Changing a minibinder against an Anopheles AGAP001342-PA-like protein

The starting design is a 68-residue minibinder whose three helices lie against a largely helical target, an AGAP001342-PA-like protein from Anopheles, possibly a single domain of it. All structures and binding effects here come from computation, and none is measured.

Target sequence: MKRNEENKPMGERAIRMLWELRELTELMAWLSTLGGAFSALGDYQHACADTAGKISIHQMKLAFRLGDPSLVARCQLYLAISLTQKTEFAAAKRIIQKVYRSETKQTDPDTRLLKMCQGIWAKLRYEYELHQRQQARKKI

Starting design: MADLFDLYFIIIFGLGYMSKEEQRKFMERILSITQALLDSLPKTEENKEMRELLEEFEKVAQDYLKQL

Predicted complex (target, then binder):
Amino acid sequence: MKRNEENKPMGERAIRMLWELRELTELMAWLSTLGGAFSALGDYQHACADTAGKISIHQMKLAFRLGDPSLVARCQLYLAISLTQKTEFAAAKRIIQKVYRSETKQTDPDTRLLKMCQGIWAKLRYEYELHQRQQARKKI
Amino acid sequence: MADLFDLYFIIIFGLGYMSKEEQRKFMERILSITQALLDSLPKTEENKEMRELLEEFEKVAQDYLKQL
Repeated sequence: MKRNEENKPMGERAIRMLWELRELTELMAWLSTLGGAFSALGDYQHACADTAGKISIHQMKLAFRLGDPSLVARCQLYLAISLTQKTEFAAAKRIIQKVYRSETKQTDPDTRLLKMCQGIWAKLRYEYELHQRQQARKKI
Repeated sequence: MADLFDLYFIIIFGLGYMSKEEQRKFMERILSITQALLDSLPKTEENKEMRELLEEFEKVAQDYLKQL
């Protein structure tokens, strides 16, 4: 037998499929790392929040390619964080509510996803109140 | 998979204040990762959109570091 038995058409196709899945998974992991970093700095600079939002959109594209609806929902929540940091509170609220309502309708809801919704909701309320106080001070 | 997002939550909730020194170290690491990804992605039409995005990330990171 030559090495070719391990590389016959079936084996080669399976290896290519695994390689493609690994590449997408690794890219998703790197984008999650970059997205988290820019999002954390988004509280200090809106340019970082914008960048994190773009990362979240690309992560959604990859989540669709991976066929993972739970990951898509998580990427939507990442986008909601960026929208909150940019004071786009209505848009962020709509995303959080949509994800939460959709997940609570499931027979076996993902508890971690629901906790994410609750935590991001708390951040949204905090940032909204802070923004409203800053706007009131400027009027004075 | 679940642990992938725990760090995201800790950072986003602002449980820890980041000093300018911590911000510098953090962004320097992110810049290094961005540059490594650019070096690993072939300059093909398929990768064009992703490469342009990473170049934008690199510029944002560099500008941030200059202002610290």

The binder's first helix sets Tyr8 against target Gly35, Gly36 and Tyr78, while binder Asp6 pairs with target Arg112. A loop and the second helix cover target Trp30, Ala37, Phe38, Leu41 and Tyr44. The third helix adds hydrophobic packing and salt bridges to target Lys54 and Lys61. Each variant is built on, and compared with, the best design so far, called the reference. Changes always name binder residues.

Problem: Classify Tyr8Phe as affinity-enhancing, affinity-reducing or neutral.

Solution: Predicted to be affinity-reducing. Tyr8 lies on target Gly35, Gly36 and Tyr78, where the glycines leave room for a ring. Phenylalanine drops only the hydroxyl, yet the variant has no reliable placement, and the contacts do not say why.

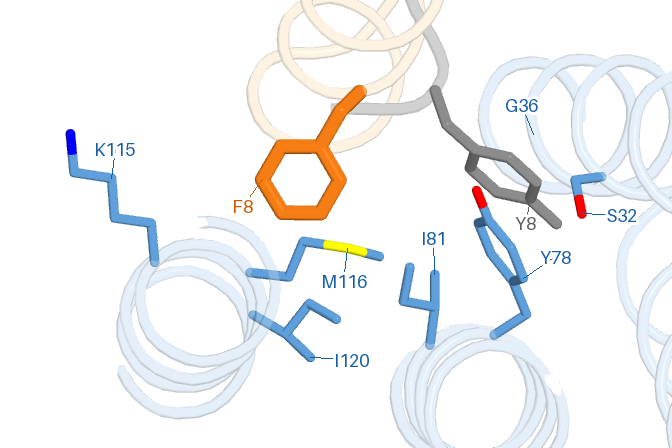
Tyr8Phe near target Gly36 and Tyr78, with the old side chain grey, the new one orange and target residues blue. Dashes in these pictures mark polar contacts in a single prediction; a bond that most other predictions lack is treated as absent in the text.

Problem: Could you advise whether Tyr8Phe/Ile30Val/Tyr64Phe weakens or strengthens the grip?

Solution: Neither; the modelled grip is essentially unchanged. Phe8 keeps tyrosine's partners and adds target Ile81. The shorter Val30 holds target Phe38 but loses Ala37, and Phe64 still meets target Leu41, Gln45 and Cys48. The hydroxyl at position 8 thus seems dispensable in this combination.

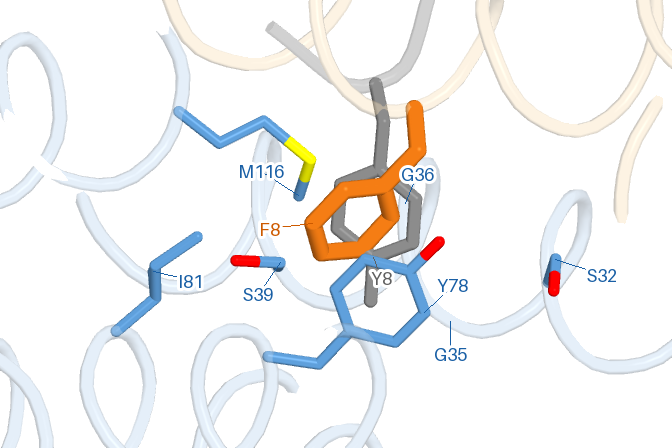
Tyr8Phe beside target Gly35, Gly36, Tyr78 and Ile81.

Problem: Does Glu56Val favour binding or disfavour it?

Solution: The prediction disfavours it. Glu56 forms a salt bridge with target Lys54, and the variant's position is uncertain. Valine lacks the charge, and its branched, nonpolar side chain may suit this helical site poorly.

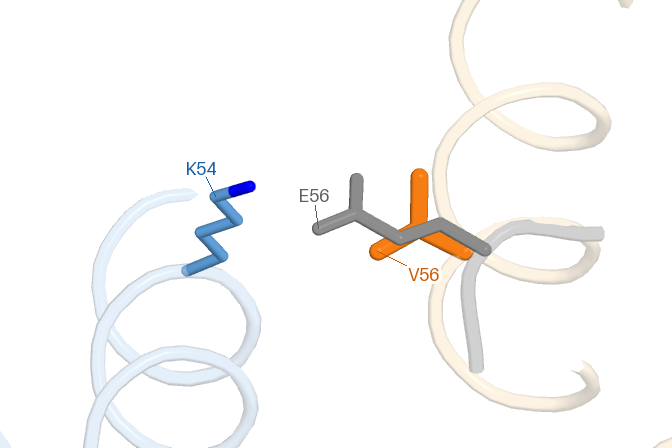
Glu56Val, overlaid on the reference pose, with target Lys54.

Problem: Is Phe9Lys/Phe13Tyr/Phe26His something I'd regret ordering?

Solution: Probably; predicted binding gets worse. In the reference, Phe9 touches target Met116, Phe13 target Gly119 and Lys123, and Phe26 target Ala37 and Leu41. No dependable pose emerges, perhaps because three hydrophobic contacts become more polar at once.

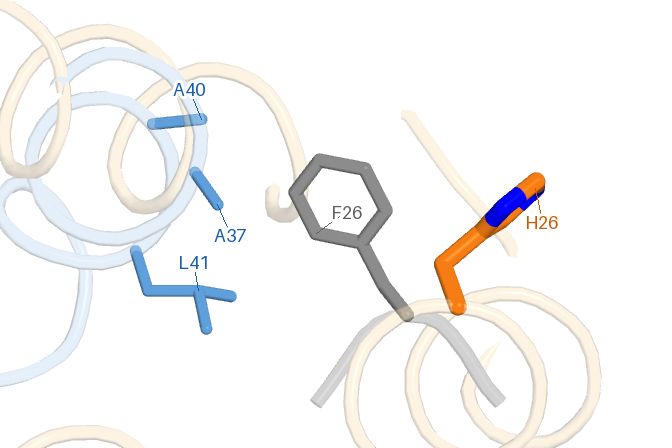
Phe26His, overlaid on the reference pose, near target Ala37 and Leu41.

Problem: How would you classify Tyr17Leu/Met18Lys/Tyr64Arg?

Solution: Affinity-reducing, by prediction. Tyr17 only grazes target Tyr44, but Met18 and Tyr64 both cover target Leu41. Two positive charges beside that leucine may be costly, though the variant's placement is too uncertain to tell.

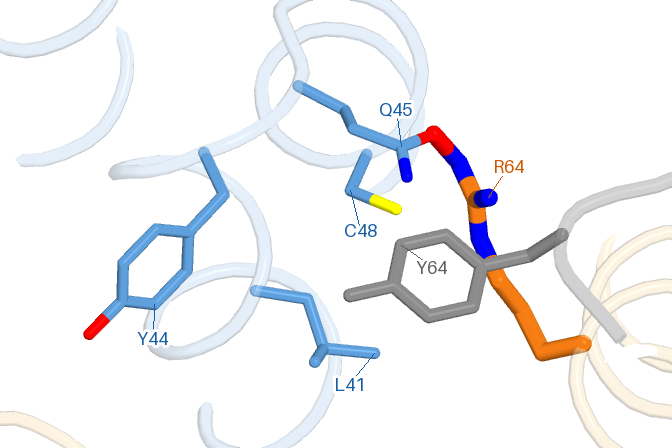
Tyr64Arg near target Leu41, Gln45 and Cys48.

Problem: Does Phe13Gln/Leu37Ser/Glu56Lys weaken or strengthen the grip?

Solution: It is expected to weaken it. The variant gives up Phe13's ring against target Lys123 and Leu37's bulk against target Trp30, and replaces the acid facing target Lys54 with a like charge. Any of these could explain its unsettled pose.

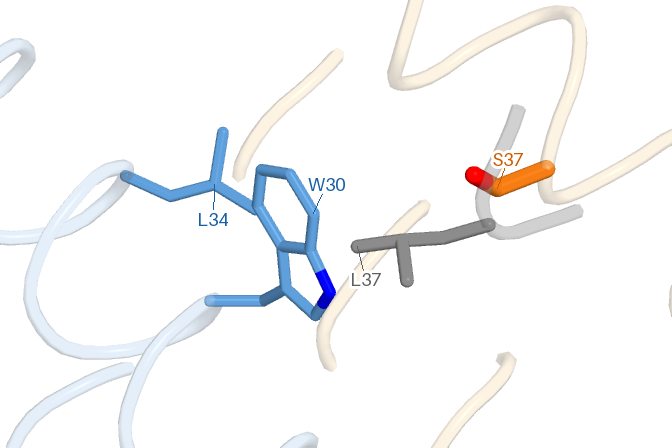
Leu37Ser, overlaid on the reference pose, near target Trp30 and Leu34.

Problem: Does Val60Ile favour binding?

Solution: No, it disfavours computed binding. Val60 fits against target Phe38 and Ala47. Isoleucine's extra carbon may crowd that spot, although there is no trustworthy pose to confirm it.

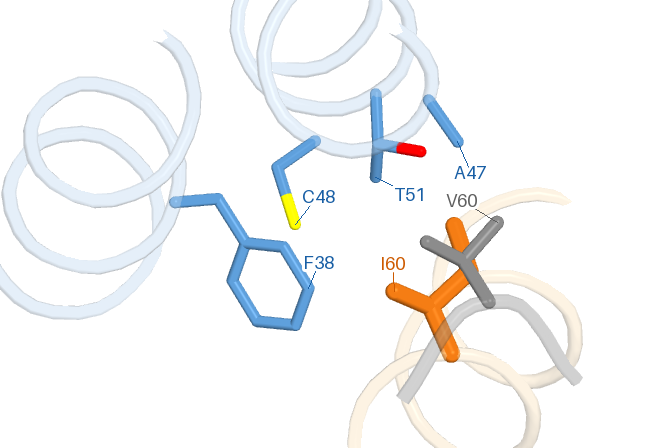
Val60Ile near target Phe38 and Ala47.

Problem: Would I regret ordering Gln23Leu?

Solution: Probably; modelled binding declines. Gln23 rests on target Leu41 and Tyr44, while the variant cannot be placed with confidence. Despite those hydrophobic neighbours, the site may prefer an unbranched stem with a polar tip.

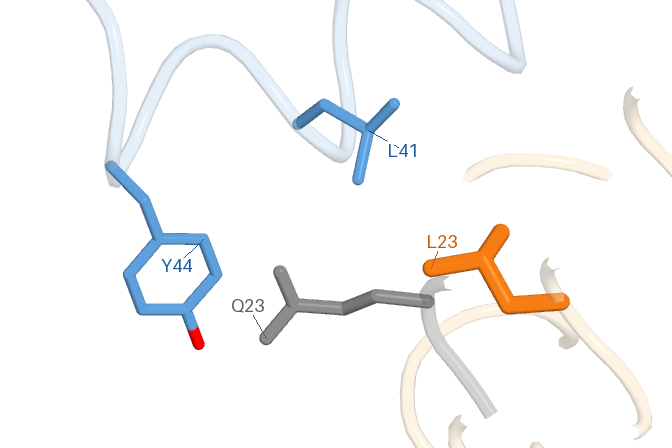
Gln23Leu beside target Leu41 and Tyr44.

Problem: Classify Phe5Glu/Leu53Ala by its effect on affinity.

Solution: Predicted to be affinity-reducing. Phe5 lies against target Arg74 and Tyr78, and Leu53 against target His58. Glutamate could in principle pair with the arginine, but both changes remove nonpolar surface, and no clear binding mode results.

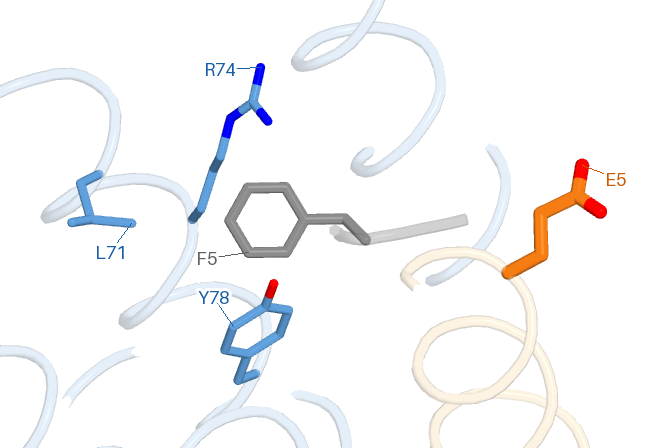
Phe5Glu, overlaid on the reference pose, near target Arg74 and Tyr78.

Problem: Could you tell me how Phe5Tyr/Leu53Gln affects the grip?

Solution: It weakens the predicted grip, and the pose is doubtful. Tyrosine keeps a ring, while glutamine brings polarity to the site facing target His58. Both poorer pairs replace Leu53, which suggests that leucine matters without isolating it.

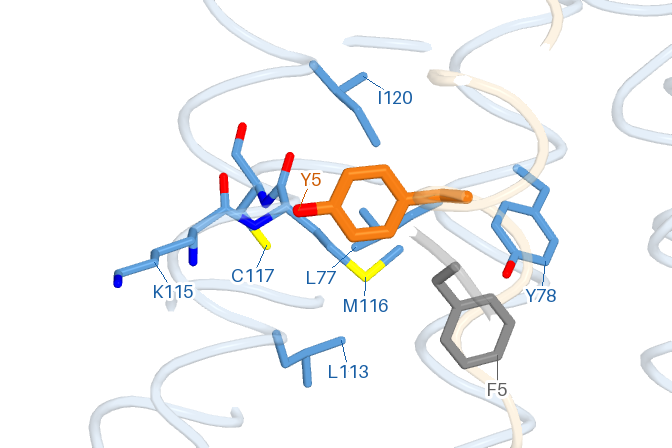
Phe5Tyr, overlaid on the reference pose, with target Tyr78 and Met116.

Problem: Does Phe5Ile/Ile12His/Glu56Ser favour binding or disfavour it?

Solution: The prediction favours it, and this variant becomes the reference. Ile12 merely touches target Ser39 and Ile81; His12 keeps both, reaches target Lys123, and hydrogen-bonds to the Ser39 side chain and the backbone of target Ser39 and Ala40. Ile5 has no steady partner, and binder Ser56 gives up the salt bridge, only brushing target Thr51. Elsewhere, binder Asp6 pairs with target Arg74 and binder Tyr8 hydrogen-bonds to the target's own Ser56, while binder Met18 loses its backbone bond to target Tyr44. Histidine's polar ring plausibly helps, but the three changes share the credit.

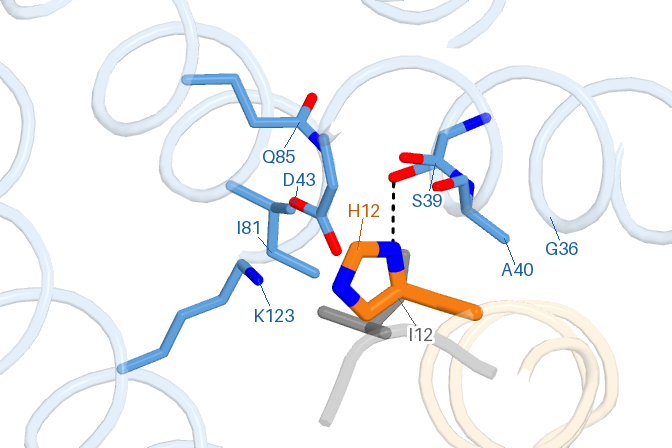
Ile12His among target Ser39, Ala40, Ile81 and Lys123.

Problem: Is Leu37Tyr an order I'd regret?

Solution: Not really; predicted binding is unchanged. Tyrosine keeps leucine's contact with target Trp30 and adds target Leu27, so the site seems to accept a ring without rewarding it. The reference stays.

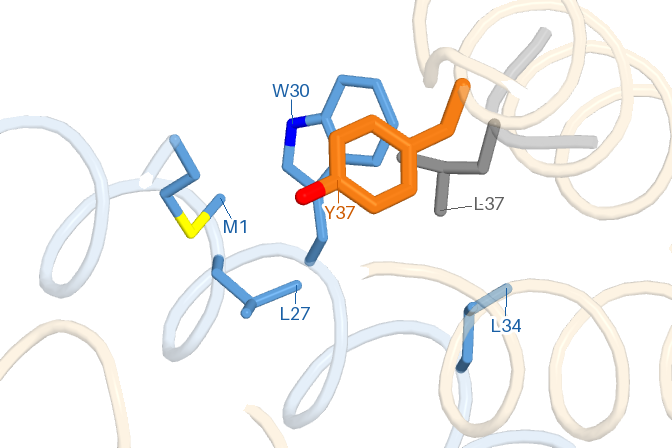
Leu37Tyr near target Leu27 and Trp30.

Problem: Is Gln23Arg affinity-enhancing, affinity-reducing or neutral?

Solution: Predicted to be strongly affinity-enhancing, so it is carried forward. In the current reference, Gln23 has no steady partner. Arg23 lies on target Leu41 and Tyr44, and binder Met18 regains its packing and backbone bond with Tyr44, though His12 loses target Ala40. Arginine's long stem probably covers the leucine while its flat, charged tip suits the aromatic ring.

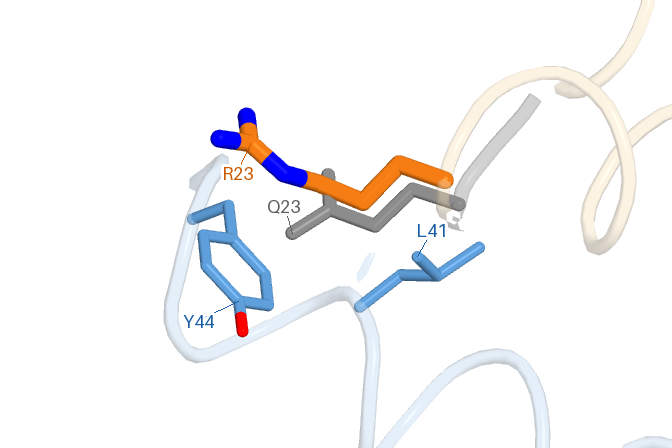
Gln23Arg beside target Leu41 and Tyr44, with the old binder overlaid on the new pose.

Problem: Could you advise whether Ile11Ala/Ile33Phe/Phe57Leu weakens or strengthens the grip?

Solution: It greatly weakens the modelled grip, leaving no credible pose. Ile11 touches target Thr33 and Gly36, Ile33 target Trp30, and Phe57 target Leu34, Phe38, Thr51 and Ile55. Shrinking Phe57 may leave a cavity, but the other changes could be as costly.

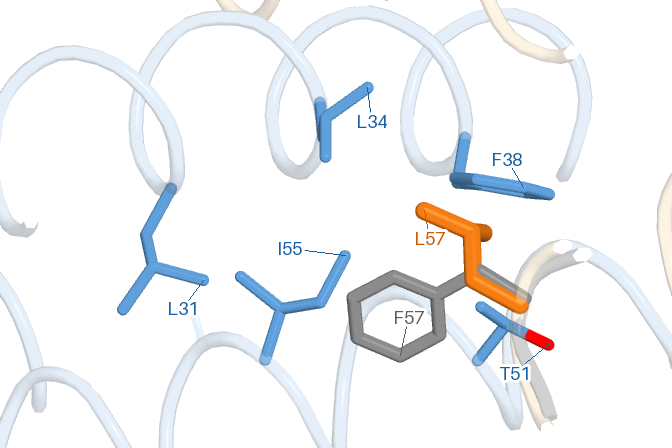
Phe57Leu, overlaid on the reference pose, among target Leu34, Phe38, Thr51 and Ile55.

Problem: Does Leu37Met favour binding or disfavour it?

Solution: Neither, the prediction suggests, and leucine stays. Flexible methionine keeps target Trp30 and reaches target Leu34, which binder Phe57 stops touching, perhaps an even trade.

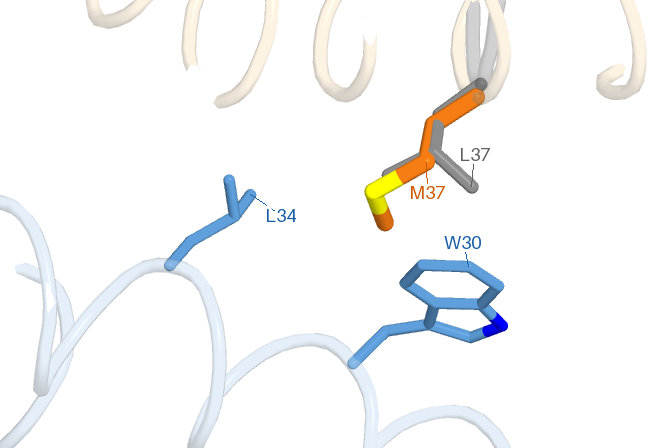
Leu37Met against target Trp30 and Leu34.

Problem: Would I regret ordering Met18Asn/Met50Leu?

Solution: Probably; computed binding gets much worse. Leu50 preserves the contact with target Leu27, but Asn18 only skims target Tyr44, losing methionine's packing and backbone bond. Binder Phe9 also leaves target Tyr78, and binder Glu49 stops packing on target His58. Neither change is tested alone, so the cause remains open.

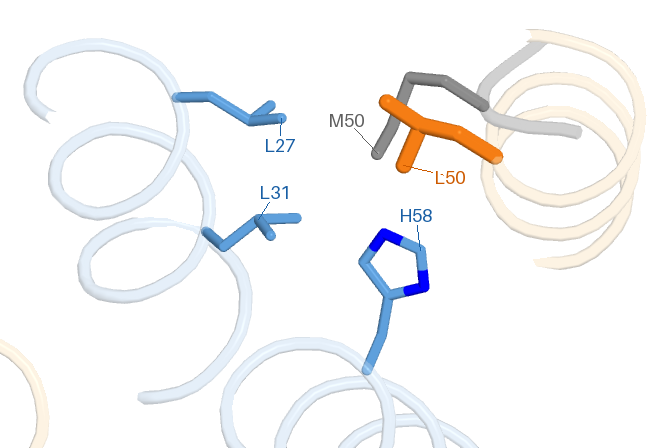
Met50Leu near target Leu27, Leu31 and His58.

Problem: How would you classify Leu4Pro/Phe26Leu?

Solution: Affinity-enhancing, by prediction, and it becomes the reference. Pro4 still touches target Ala29, and Leu26 target Ala37 and Leu41. Binder Met18 gains target Ala40, while binder Met1 and Val60 lose contacts. These shifts hardly explain the gain; proline may suit the helix's start, or leucine may fit more easily.

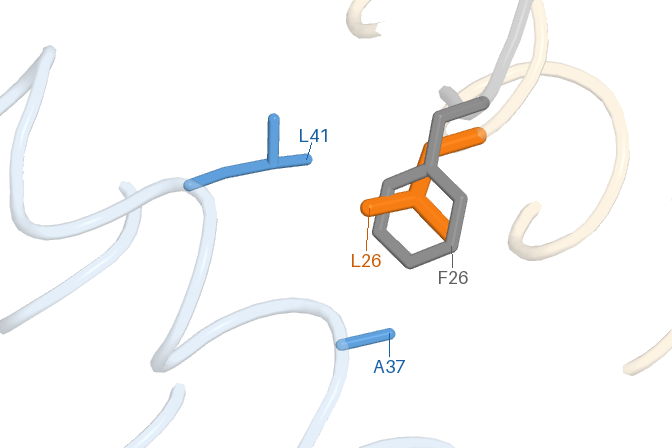
Phe26Leu against target Ala37 and Leu41.

Problem: Does Met18Gly/Thr34Phe weaken or strengthen the grip?

Solution: Neither; the expected grip is about the same, and the reference stays. Gly18 abandons target Ala40 and Tyr44, and binder Arg23 loses its contacts too. Where Thr34 only grazes target Leu34, Phe34 covers target Trp30, Thr33 and Leu34, which may offset those losses.

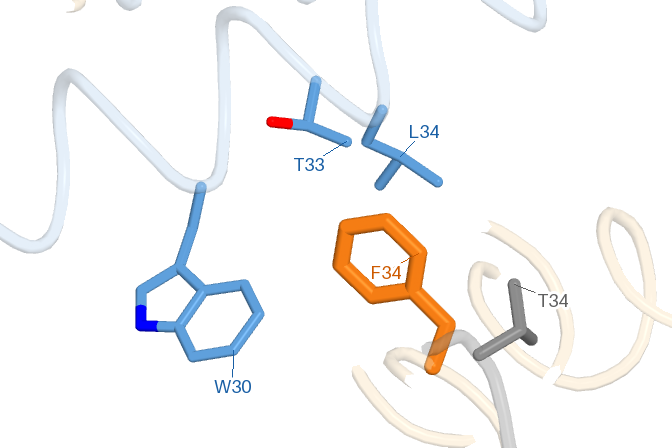
Thr34Phe near target Trp30, Thr33 and Leu34, with the old binder overlaid on the new pose.

Problem: Does Glu49Asp favour binding or disfavour it?

Solution: Neither, in the prediction, so glutamate stays. The shorter aspartate loses the contact with target His58 and the salt bridge to target Lys61, suggesting that these add little.

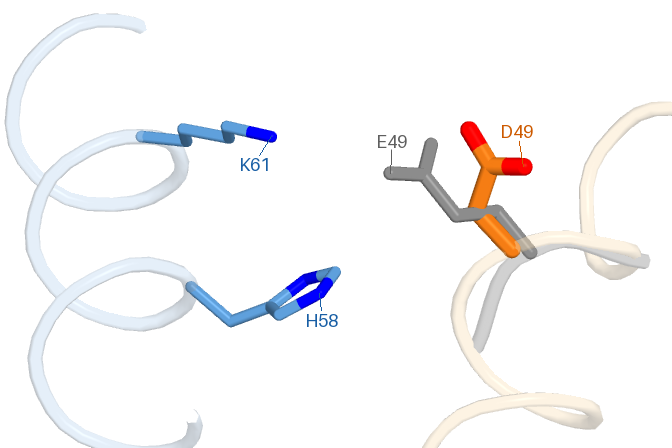
Glu49Asp near target His58 and Lys61.

The best design overall carries Leu4Pro/Phe5Ile/Ile12His/Gln23Arg/Phe26Leu/Glu56Ser. It is predicted to bind far better than the start, with a confidently modelled interface.

Final design: MADPIDLYFIIHFGLGYMSKEERRKLMERILSITQALLDSLPKTEENKEMRELLESFEKVAQDYLKQL

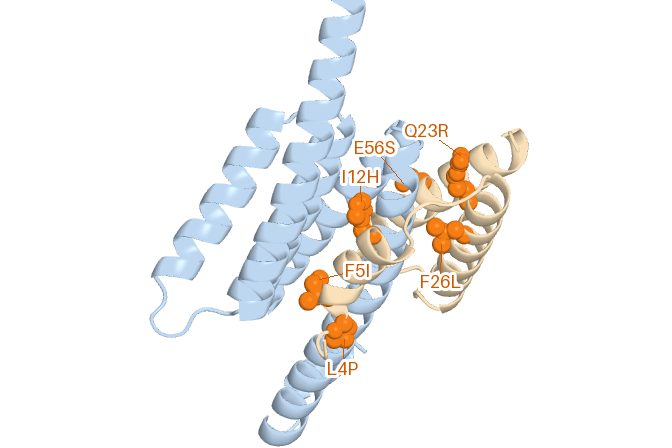
The final complex, with the target pale blue, the binder pale orange and changed side chains as orange spheres.

The predictions favour a broad hydrophobic face with a few well-placed polar groups. On the binder's first helix, that means a ring at position 8 over target Gly35 and Gly36, and phenylalanines at 9 and 13 near target Ile120. Binder Asp6 faces target Arg74 and Arg112, and binder His12 hydrogen-bonds to target Ser39 and Lys123. The best-supported single choice is arginine at binder position 23, over target Leu41 and Tyr44. Binder Leu26, Met27, Ile30, Ile33, Leu53 and Phe57 supply nonpolar packing, while position 37 accepts leucine, methionine or tyrosine. The salt bridges to target Lys54 and Lys61 appear optional.

The predictions argue against binder Gln23Leu, Glu56Val, Val60Ile and Tyr8Phe on its own, and against making several hydrophobic contacts polar together. They also disfavour the combinations that replace binder Leu53 or Phe57, or pair Asn18 with Leu50, although no single change in these can be blamed.